The target is a bacterial DUF2203 family protein.

Target sequence: MGEIVFIGKKRRFTLDEAKQLLPTVRRVTERAIKTVEKVRHKRRSTPKIMDGQQYEEATQAVIGTWAEQIERLGCEPKGLWLVDFDYGDGYYCWRYPEIGLDYSHNYDEGFGGREPIN

Starting minibinder sequence: MTEKEKKDLIDYLRDEFKHVKNKEIVNSAIKELVEYVEKKGKPPFYKLGAKLFDLLDEAKEAEQ

Here is the predicted structure of the unmutated complex.
């Protein structure tokens, strides 16, 4: 029986495992993007109903839900819409709408330091 | 914010604005976002969401 005694530990991925999970990560991200677009549209078209504070709160709620969903999958949300997969020596790095999982970077680097996976 | 963190943030933001052709608009938006981060402390990236989206929208409108 797998114990969840290490709830605070990050999931570690092989490249194959990350690639297998990527379609789910994409679907979760696409849903969040669509929901944010609805909020942005409502803000633009009905500003009397949704004021600036309500817009900020609604946007943060959608993005926060996305971040939690990404974390539940064992991944790390690092930006909009940027997801890192910890592989033990660094991260595989995916950003919507990239088709595949094609980049990695060291733990101490970010998006700007990512390089193609060989 | 360290210089490395600032560079990483700027690199991230330049990619967000990569489809905006006018570099003066991009530089102005990035400056505003960097100043926002420095002034507010170091907020989680998703607190920047609404401000980032607004500046992206403004940049698109300016290039119409």
């Amino acid at each position: 029986m797998g114990e969840i005694v290490f709830i605070g530990k990050k999931r570690r991925f092989t490249l194959d495992e990350a690639k297998q999970l990527l379609p789910t990560v994409r679907r979760v991200t696409e849903r969040a993007i669509k929901t944010v677009e609805k909020v942005r549209h409502k803000r633009r078209s009905t500003p009397k109903i949704m004021d600036g504070q309500q817009y900020e709160e609604a946007t943060q709620a959608v993005i926060g839900t996305w971040a939690e969903q990404i974390e539940r999958l064992g991944c790390e949300p690092k930006g909009l819409w940027l997801v890192d997969f910890d592989y033990g020596d660094g991260y595989y790095c995916w950003r919507y709408p990239e088709i595949g999982l094609d980049y990695s970077h060291n733990y101490d680097e970010g998006f700007g330091g990512r390089e193609p996976i060989n | 914010m360290t210089e490395k963190e600032k560079k990483d943030l700027i690199d991230y933001l330049r990619d967000e604005f990569k489809h905006v052709k006018n570099k003066e608009i991009v530089n102005s938006a990035i400056k505003e976002l960097v100043e926002y981060v420095e002034k507010k402390g170091k907020p989680p990236f998703y607190k920047l969401g609404a401000k980032l989206f607004d500046l992206l929208d403004e940049a698109k409108e300016a290039e119409q």

The structures here are computed, and every effect on binding comes from calculation rather than experiment.

## Step 1: D15N

Problem: Asp15, in the binder's first helix, forms a salt bridge with target Arg95 and rests against Phe111. Does D15N tighten or loosen predicted binding?

Solution: Seemingly neither, so the parent sequence stays. Asn15 loses the salt bridge but touches both target residues, suggesting that a similarly shaped polar group can do without the charge.

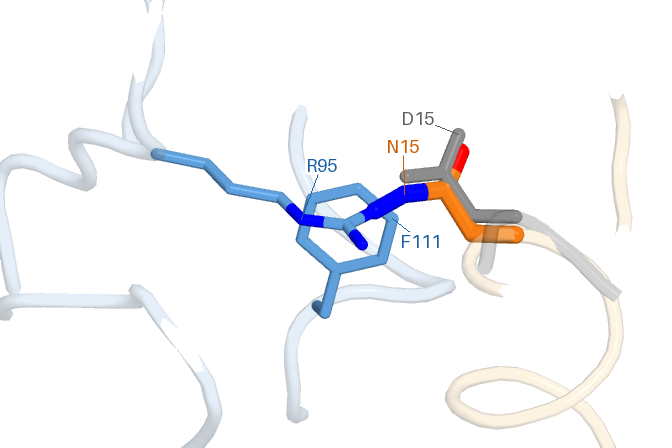
D15N beside Arg95 and Phe111, with the old side chain gray, the new one orange and target residues blue. The close-ups each come from a single predicted structure, whose polar contacts are dashed; the text follows the consensus of the predictions, so the two can differ.

## Step 2: A50P

Problem: Ala50, in the binder's third helix, lies against target Tyr55, Glu56 and Thr59. If our budget covers only variants predicted to improve binding, does A50P qualify?

Solution: It qualifies; predicted binding rises, and A50P enters the parent sequence. Pro50 keeps those contacts, reaches Gln60 and hydrogen-bonds to Tyr55 through its backbone. Its ring probably covers this patch better than a methyl group.

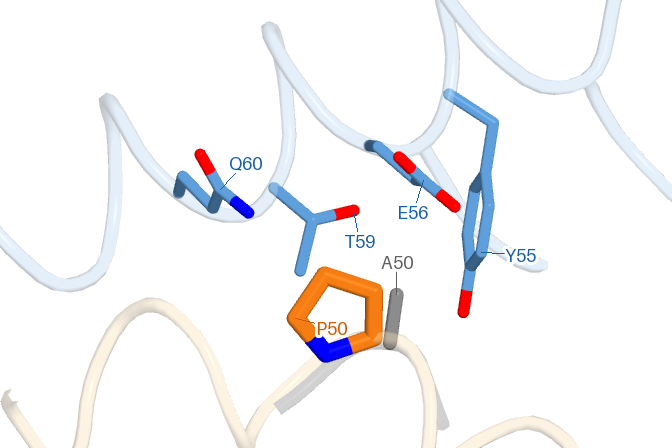
A50P with target Tyr55, Glu56, Thr59 and Gln60.

## Step 3: D15I

Problem: Binder Asp15 still pairs with target Arg95 and touches Phe111. Does D15I help, hurt or make no difference?

Solution: It hurts predicted binding, and no reliable bound arrangement emerges. Since asparagine was tolerated, the likely trouble is a branched, nonpolar side chain beside Arg95, more than the missing charge.

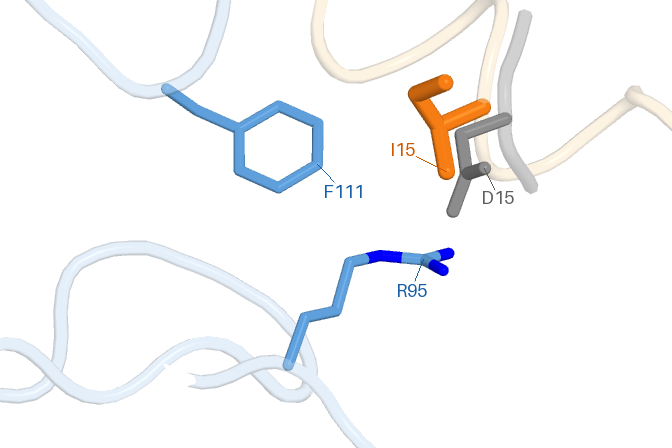
D15I with target Arg95 and Phe111.

## Step 4: F53N

Problem: Phe53, in the binder's third helix, nestles among target Val36, Arg40, Thr59, Ile63, Leu80 and Trp81. Would F53N make the binder better?

Solution: Probably not; the prediction is far worse, and the binder cannot be placed with confidence. A small amide presumably leaves this largely hydrophobic pocket underfilled.

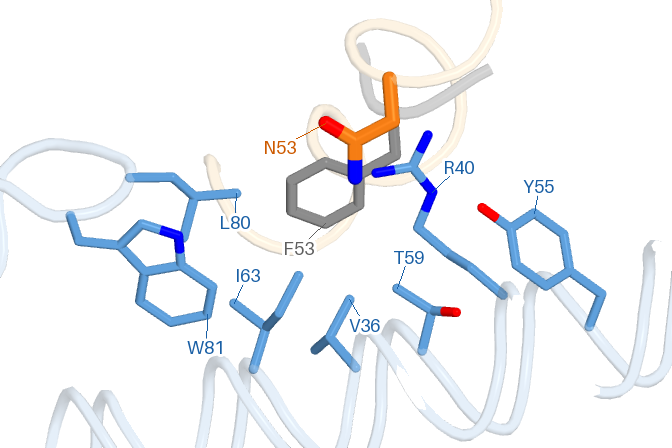
F53N amid target residues including Val36, Ile63, Leu80 and Trp81.

## Step 5: G49R

Problem: Gly49, in the binder's third helix, only grazes target Ile63 and Leu80. Is the G49R variant predicted to be stronger or weaker than the parent sequence?

Solution: Much weaker, with no dependable model of the complex. Glycine may be what lets the helix approach so closely, leaving no room for a long, charged side chain.

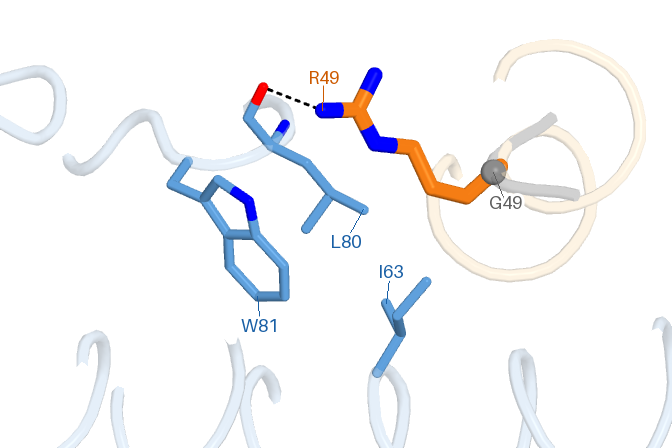
G49R with target Ile63, Leu80 and Trp81.

## Step 6: P50N+L56I

Problem: Binder Pro50 contacts target Tyr55, Glu56, Thr59 and Gln60, while Leu56, further along the helix, brushes Arg40. Is P50N+L56I a stronger predicted binder than the parent sequence?

Solution: No, weaker. Asn50 hydrogen-bonds to Tyr55 and Thr59 but leaves Glu56 and Gln60, and Ile56 makes no lasting contact. Binder Asp57 also loses its salt bridge to target Arg44. The new hydrogen bonds may not repay the lost packing, though either replacement could be responsible.

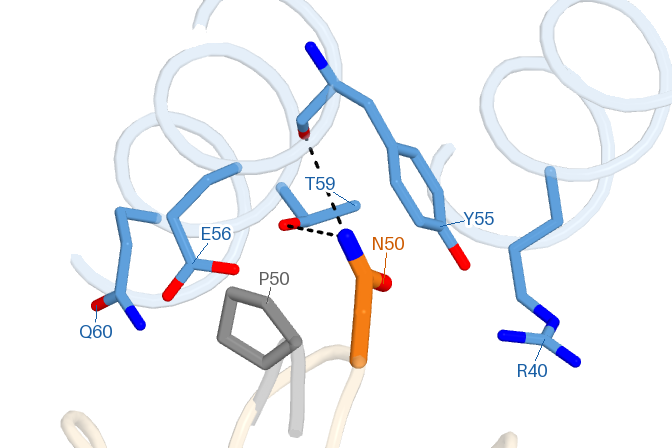
P50N with target Arg40, Tyr55, Glu56, Thr59 and Gln60.

## Step 7: P50I

Problem: Besides its packing, binder Pro50 has a backbone hydrogen bond to target Tyr55. With P50I, is modelled binding tightened or loosened?

Solution: Neither, by the look of it, and proline stays. Ile50 lacks that bond but still lies against Tyr55, Glu56 and Thr59. Nonpolar bulk beyond alanine's may therefore matter more than anything unique to proline.

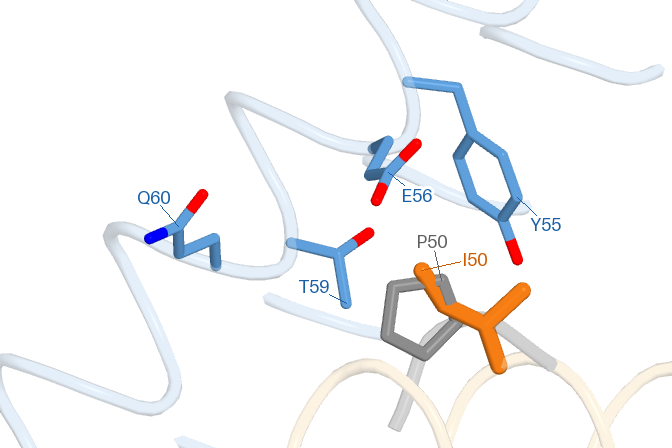
P50I with target Tyr55, Glu56, Thr59 and Gln60.

## Step 8: F53D

Problem: Binder Phe53 occupies the pocket lined by target Val36, Ile63, Leu80 and Trp81, with Arg40 alongside. Does F53D earn a place in a budget reserved for improvements?

Solution: It doesn't; predicted binding falls sharply, and the binder's placement becomes uncertain. Any attraction to Arg40 probably cannot offset losing the ring and putting a charge among hydrophobic groups.

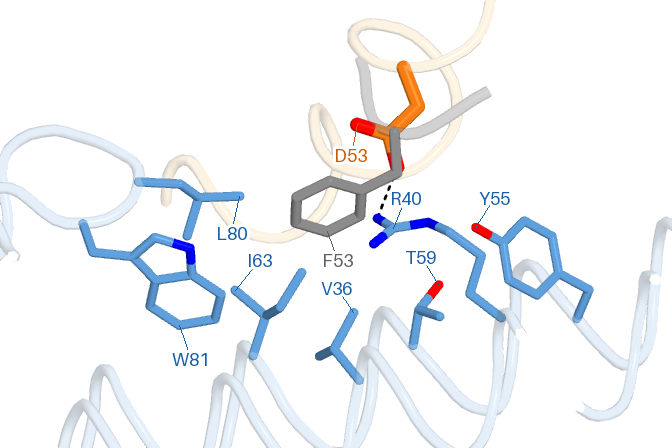
F53D amid target residues including Val36, Arg40, Leu80 and Trp81.

## Step 9: L56F+D57E

Problem: In the binder's third helix, Leu56 skims target Arg40, and Asp57 forms salt bridges with Arg40 and Arg44. How would you rate L56F+D57E: helpful, harmful or neutral?

Solution: Harmful to predicted binding. Glu57 keeps both salt bridges, while Phe56 finds no stable partner on the target. These contacts do not explain the decline, and the two replacements cannot be judged separately.

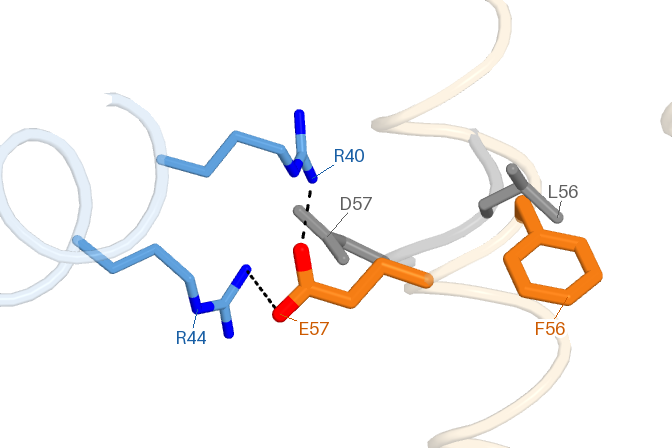
L56F+D57E with target Arg40 and Arg44.

## Step 10: F53M

Problem: The ring of binder Phe53 meets target Val36, Ile63, Leu80 and Trp81. Would F53M improve the binder?

Solution: Probably not; it looks worse, and the computed complex is unreliable. Methionine costs less than asparagine or aspartate, plausibly because it is long and hydrophobic, but a flexible chain seems an incomplete substitute for a flat ring.

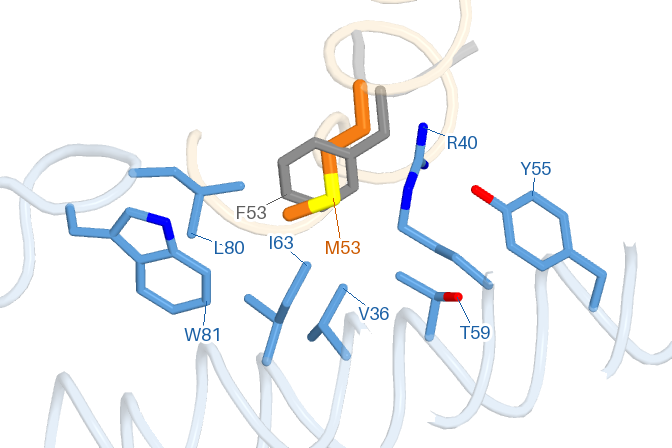
F53M amid target residues including Val36, Ile63, Leu80 and Trp81.

## Step 11: D8G

Problem: Asp8, in the binder's first helix, touches target Gly110 and hydrogen-bonds to its backbone, near the like-charged Glu109. Should we expect D8G to bind more strongly or more weakly than the parent sequence?

Solution: More weakly. Gly8 has no persistent target contact, and binder Lys4 loses a salt bridge to Glu109. Removing the repulsion apparently does not compensate for losing hold of this loop, and glycine may also loosen the helix.

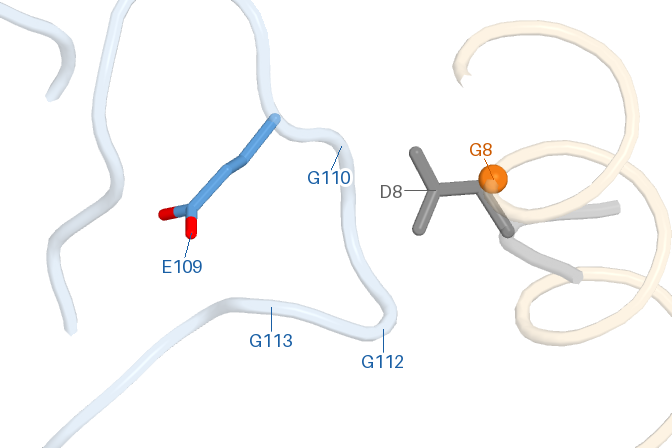
D8G with target Glu109, Gly110, Gly112 and Gly113.

## Step 12: K18R

Problem: Lys18, in a binder loop, has no consistent contact with the target. Is the K18R variant predicted to bind more strongly than the parent sequence?

Solution: Yes, and K18R is carried forward. Arg18 lies against target Arg95 despite their matching charges, while binder Glu16 loses its salt bridge to that residue. Arginines can stack their flat guanidinium groups, which might account for the gain.

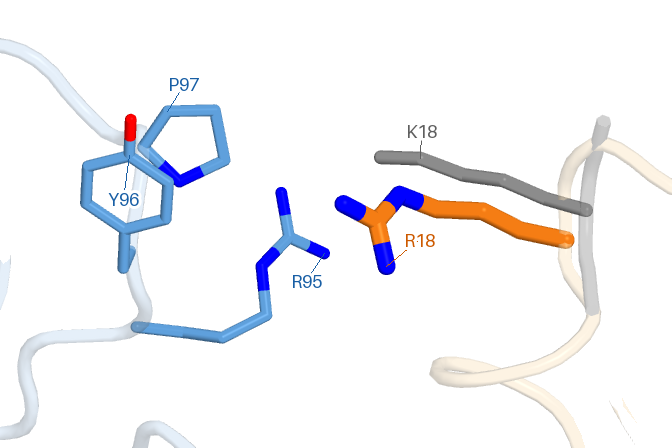
K18R with target Arg95, Tyr96 and Pro97.

## Step 13: D8K+V37A

Problem: Binder Asp8 now only brushes target Gly110, and Val37, in the binder's second helix, makes no regular target contact. Does D8K+V37A tighten or loosen predicted binding?

Solution: It tightens it greatly, and both replacements join the parent sequence. Lys8 hydrogen-bonds to the backbone of target Asp108 and lies along Glu109 and Gly110, while Ala37 stays off the interface. A long, positive side chain plausibly suits this acidic loop, but neither replacement is tested alone, so the credit belongs to the pair.

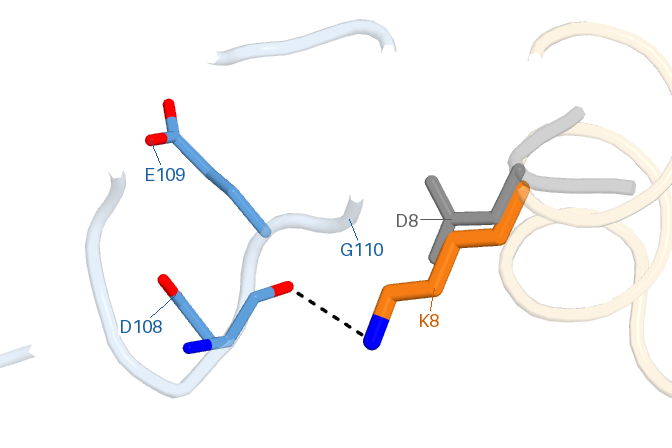
D8K with target Asp108, Glu109 and Gly110.

## Step 14: R18W

Problem: Binder Arg18 sits close to the like-charged target Arg95. If we can pay only for better binders, does R18W qualify?

Solution: It doesn't; predicted binding drops steeply. Trp18 makes no sustained contact, and packing is lost between binder Asp11 and target Gly112, and between binder Asp15 and Arg95. The bulky ring may unsettle how the first helix sits.

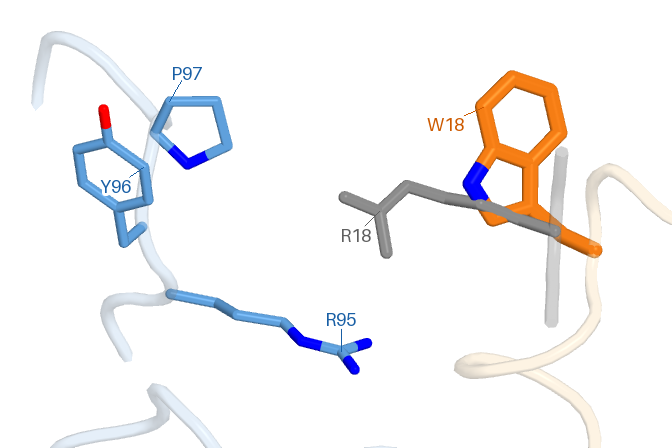
R18W with target Arg95, Tyr96 and Pro97.

## Step 15: R18K

Problem: R18K swaps the binder arginine near target Arg95 for the original lysine. Does it help, hurt or leave things level?

Solution: It hurts predicted binding. Lys18 again fails to engage the target, in agreement with step 12. Both residues are positive, so arginine's advantage probably lies in the shape or reach of its guanidinium group.

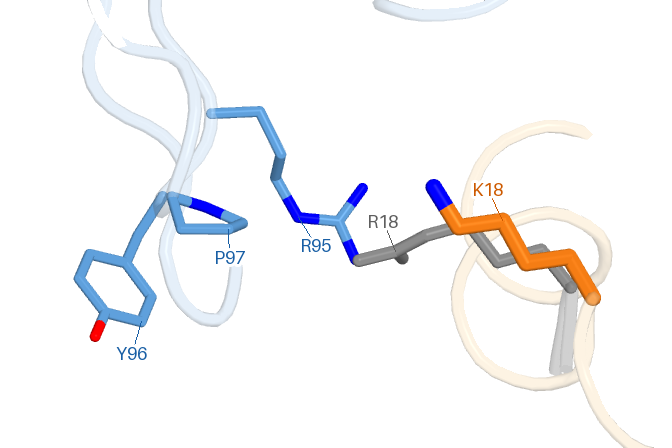
R18K with target Arg95, Tyr96 and Pro97.

## Step 16: F53I

Problem: In the current parent sequence, Phe53 contacts target Val36, Arg40, Thr59, Leu80 and Trp81. Would F53I give a better binder?

Solution: Probably not; it is predicted to be far worse. Ile53 retains only Arg40, and binder Pro50 loses its hold on target Tyr55. Hydrophobicity alone seems insufficient, since this shorter, branched side chain does not reach the pocket's lining.

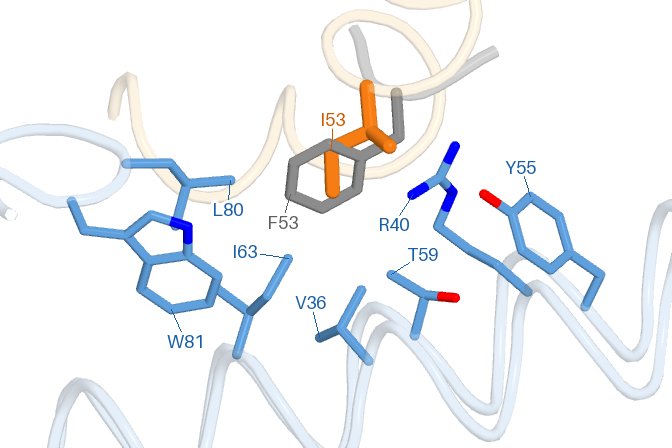
F53I amid target residues including Val36, Arg40, Leu80 and Trp81.

## Step 17: Y12F

Problem: Tyr12, in the binder's first helix, rests on target Gly79 and Leu82 and hydrogen-bonds to the backbone of Leu80. Which describes Y12F better: stronger than the parent sequence, or weaker?

Solution: Far weaker in the prediction. Phe12 touches Gly79 and Leu80 but cannot make the hydrogen bond, and binder Tyr46 loses contact with target Pro77, Gly79 and Leu80. Only a hydroxyl has gone, so that group likely anchors this part of the interface.

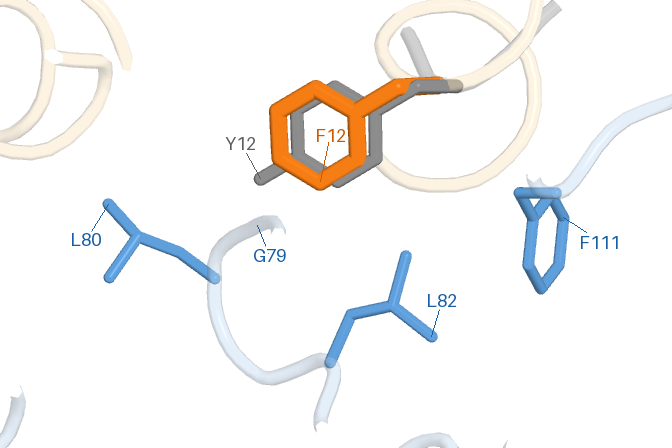
Y12F with target Gly79, Leu80, Leu82 and Phe111.

## What the target wants

The best design is D8K+K18R+V37A+A50P, predicted to bind far better than the starting sequence and with a confidently modelled interface.

Final sequence: MTEKEKKKLIDYLRDEFRHVKNKEIVNSAIKELVEYAEKKGKPPFYKLGPKLFDLLDEAKEAEQ

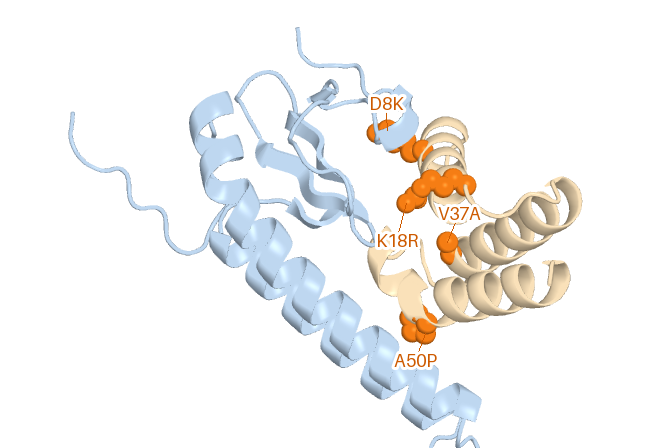
The final complex, with the target pale blue, the binder pale orange and the changed side chains as orange spheres.

On the binder's third helix, the predictions favor phenylalanine at 53 for the target pocket around Val36, Leu80 and Trp81, and proline or isoleucine at 50 against target Tyr55 and Thr59. Binder Tyr46 packs broadly and Asp57 pairs with target Arg40 and Arg44, though neither is varied alone.

On the first helix and the loop after it, they favor tyrosine at 12, whose hydroxyl reaches the target's Leu80 backbone, and aspartate or asparagine at 15 and arginine at 18, both beside target Arg95. Lysine at 8, facing the target's acidic loop, is favored in combination with alanine at 37.

The predictions argue against polar or aliphatic substitutes for binder Phe53, removing the Tyr12 hydroxyl, and crowding Gly49 with arginine. They also disfavor glycine at 8, isoleucine at 15, tryptophan or lysine at 18, and the pairs P50N+L56I and L56F+D57E.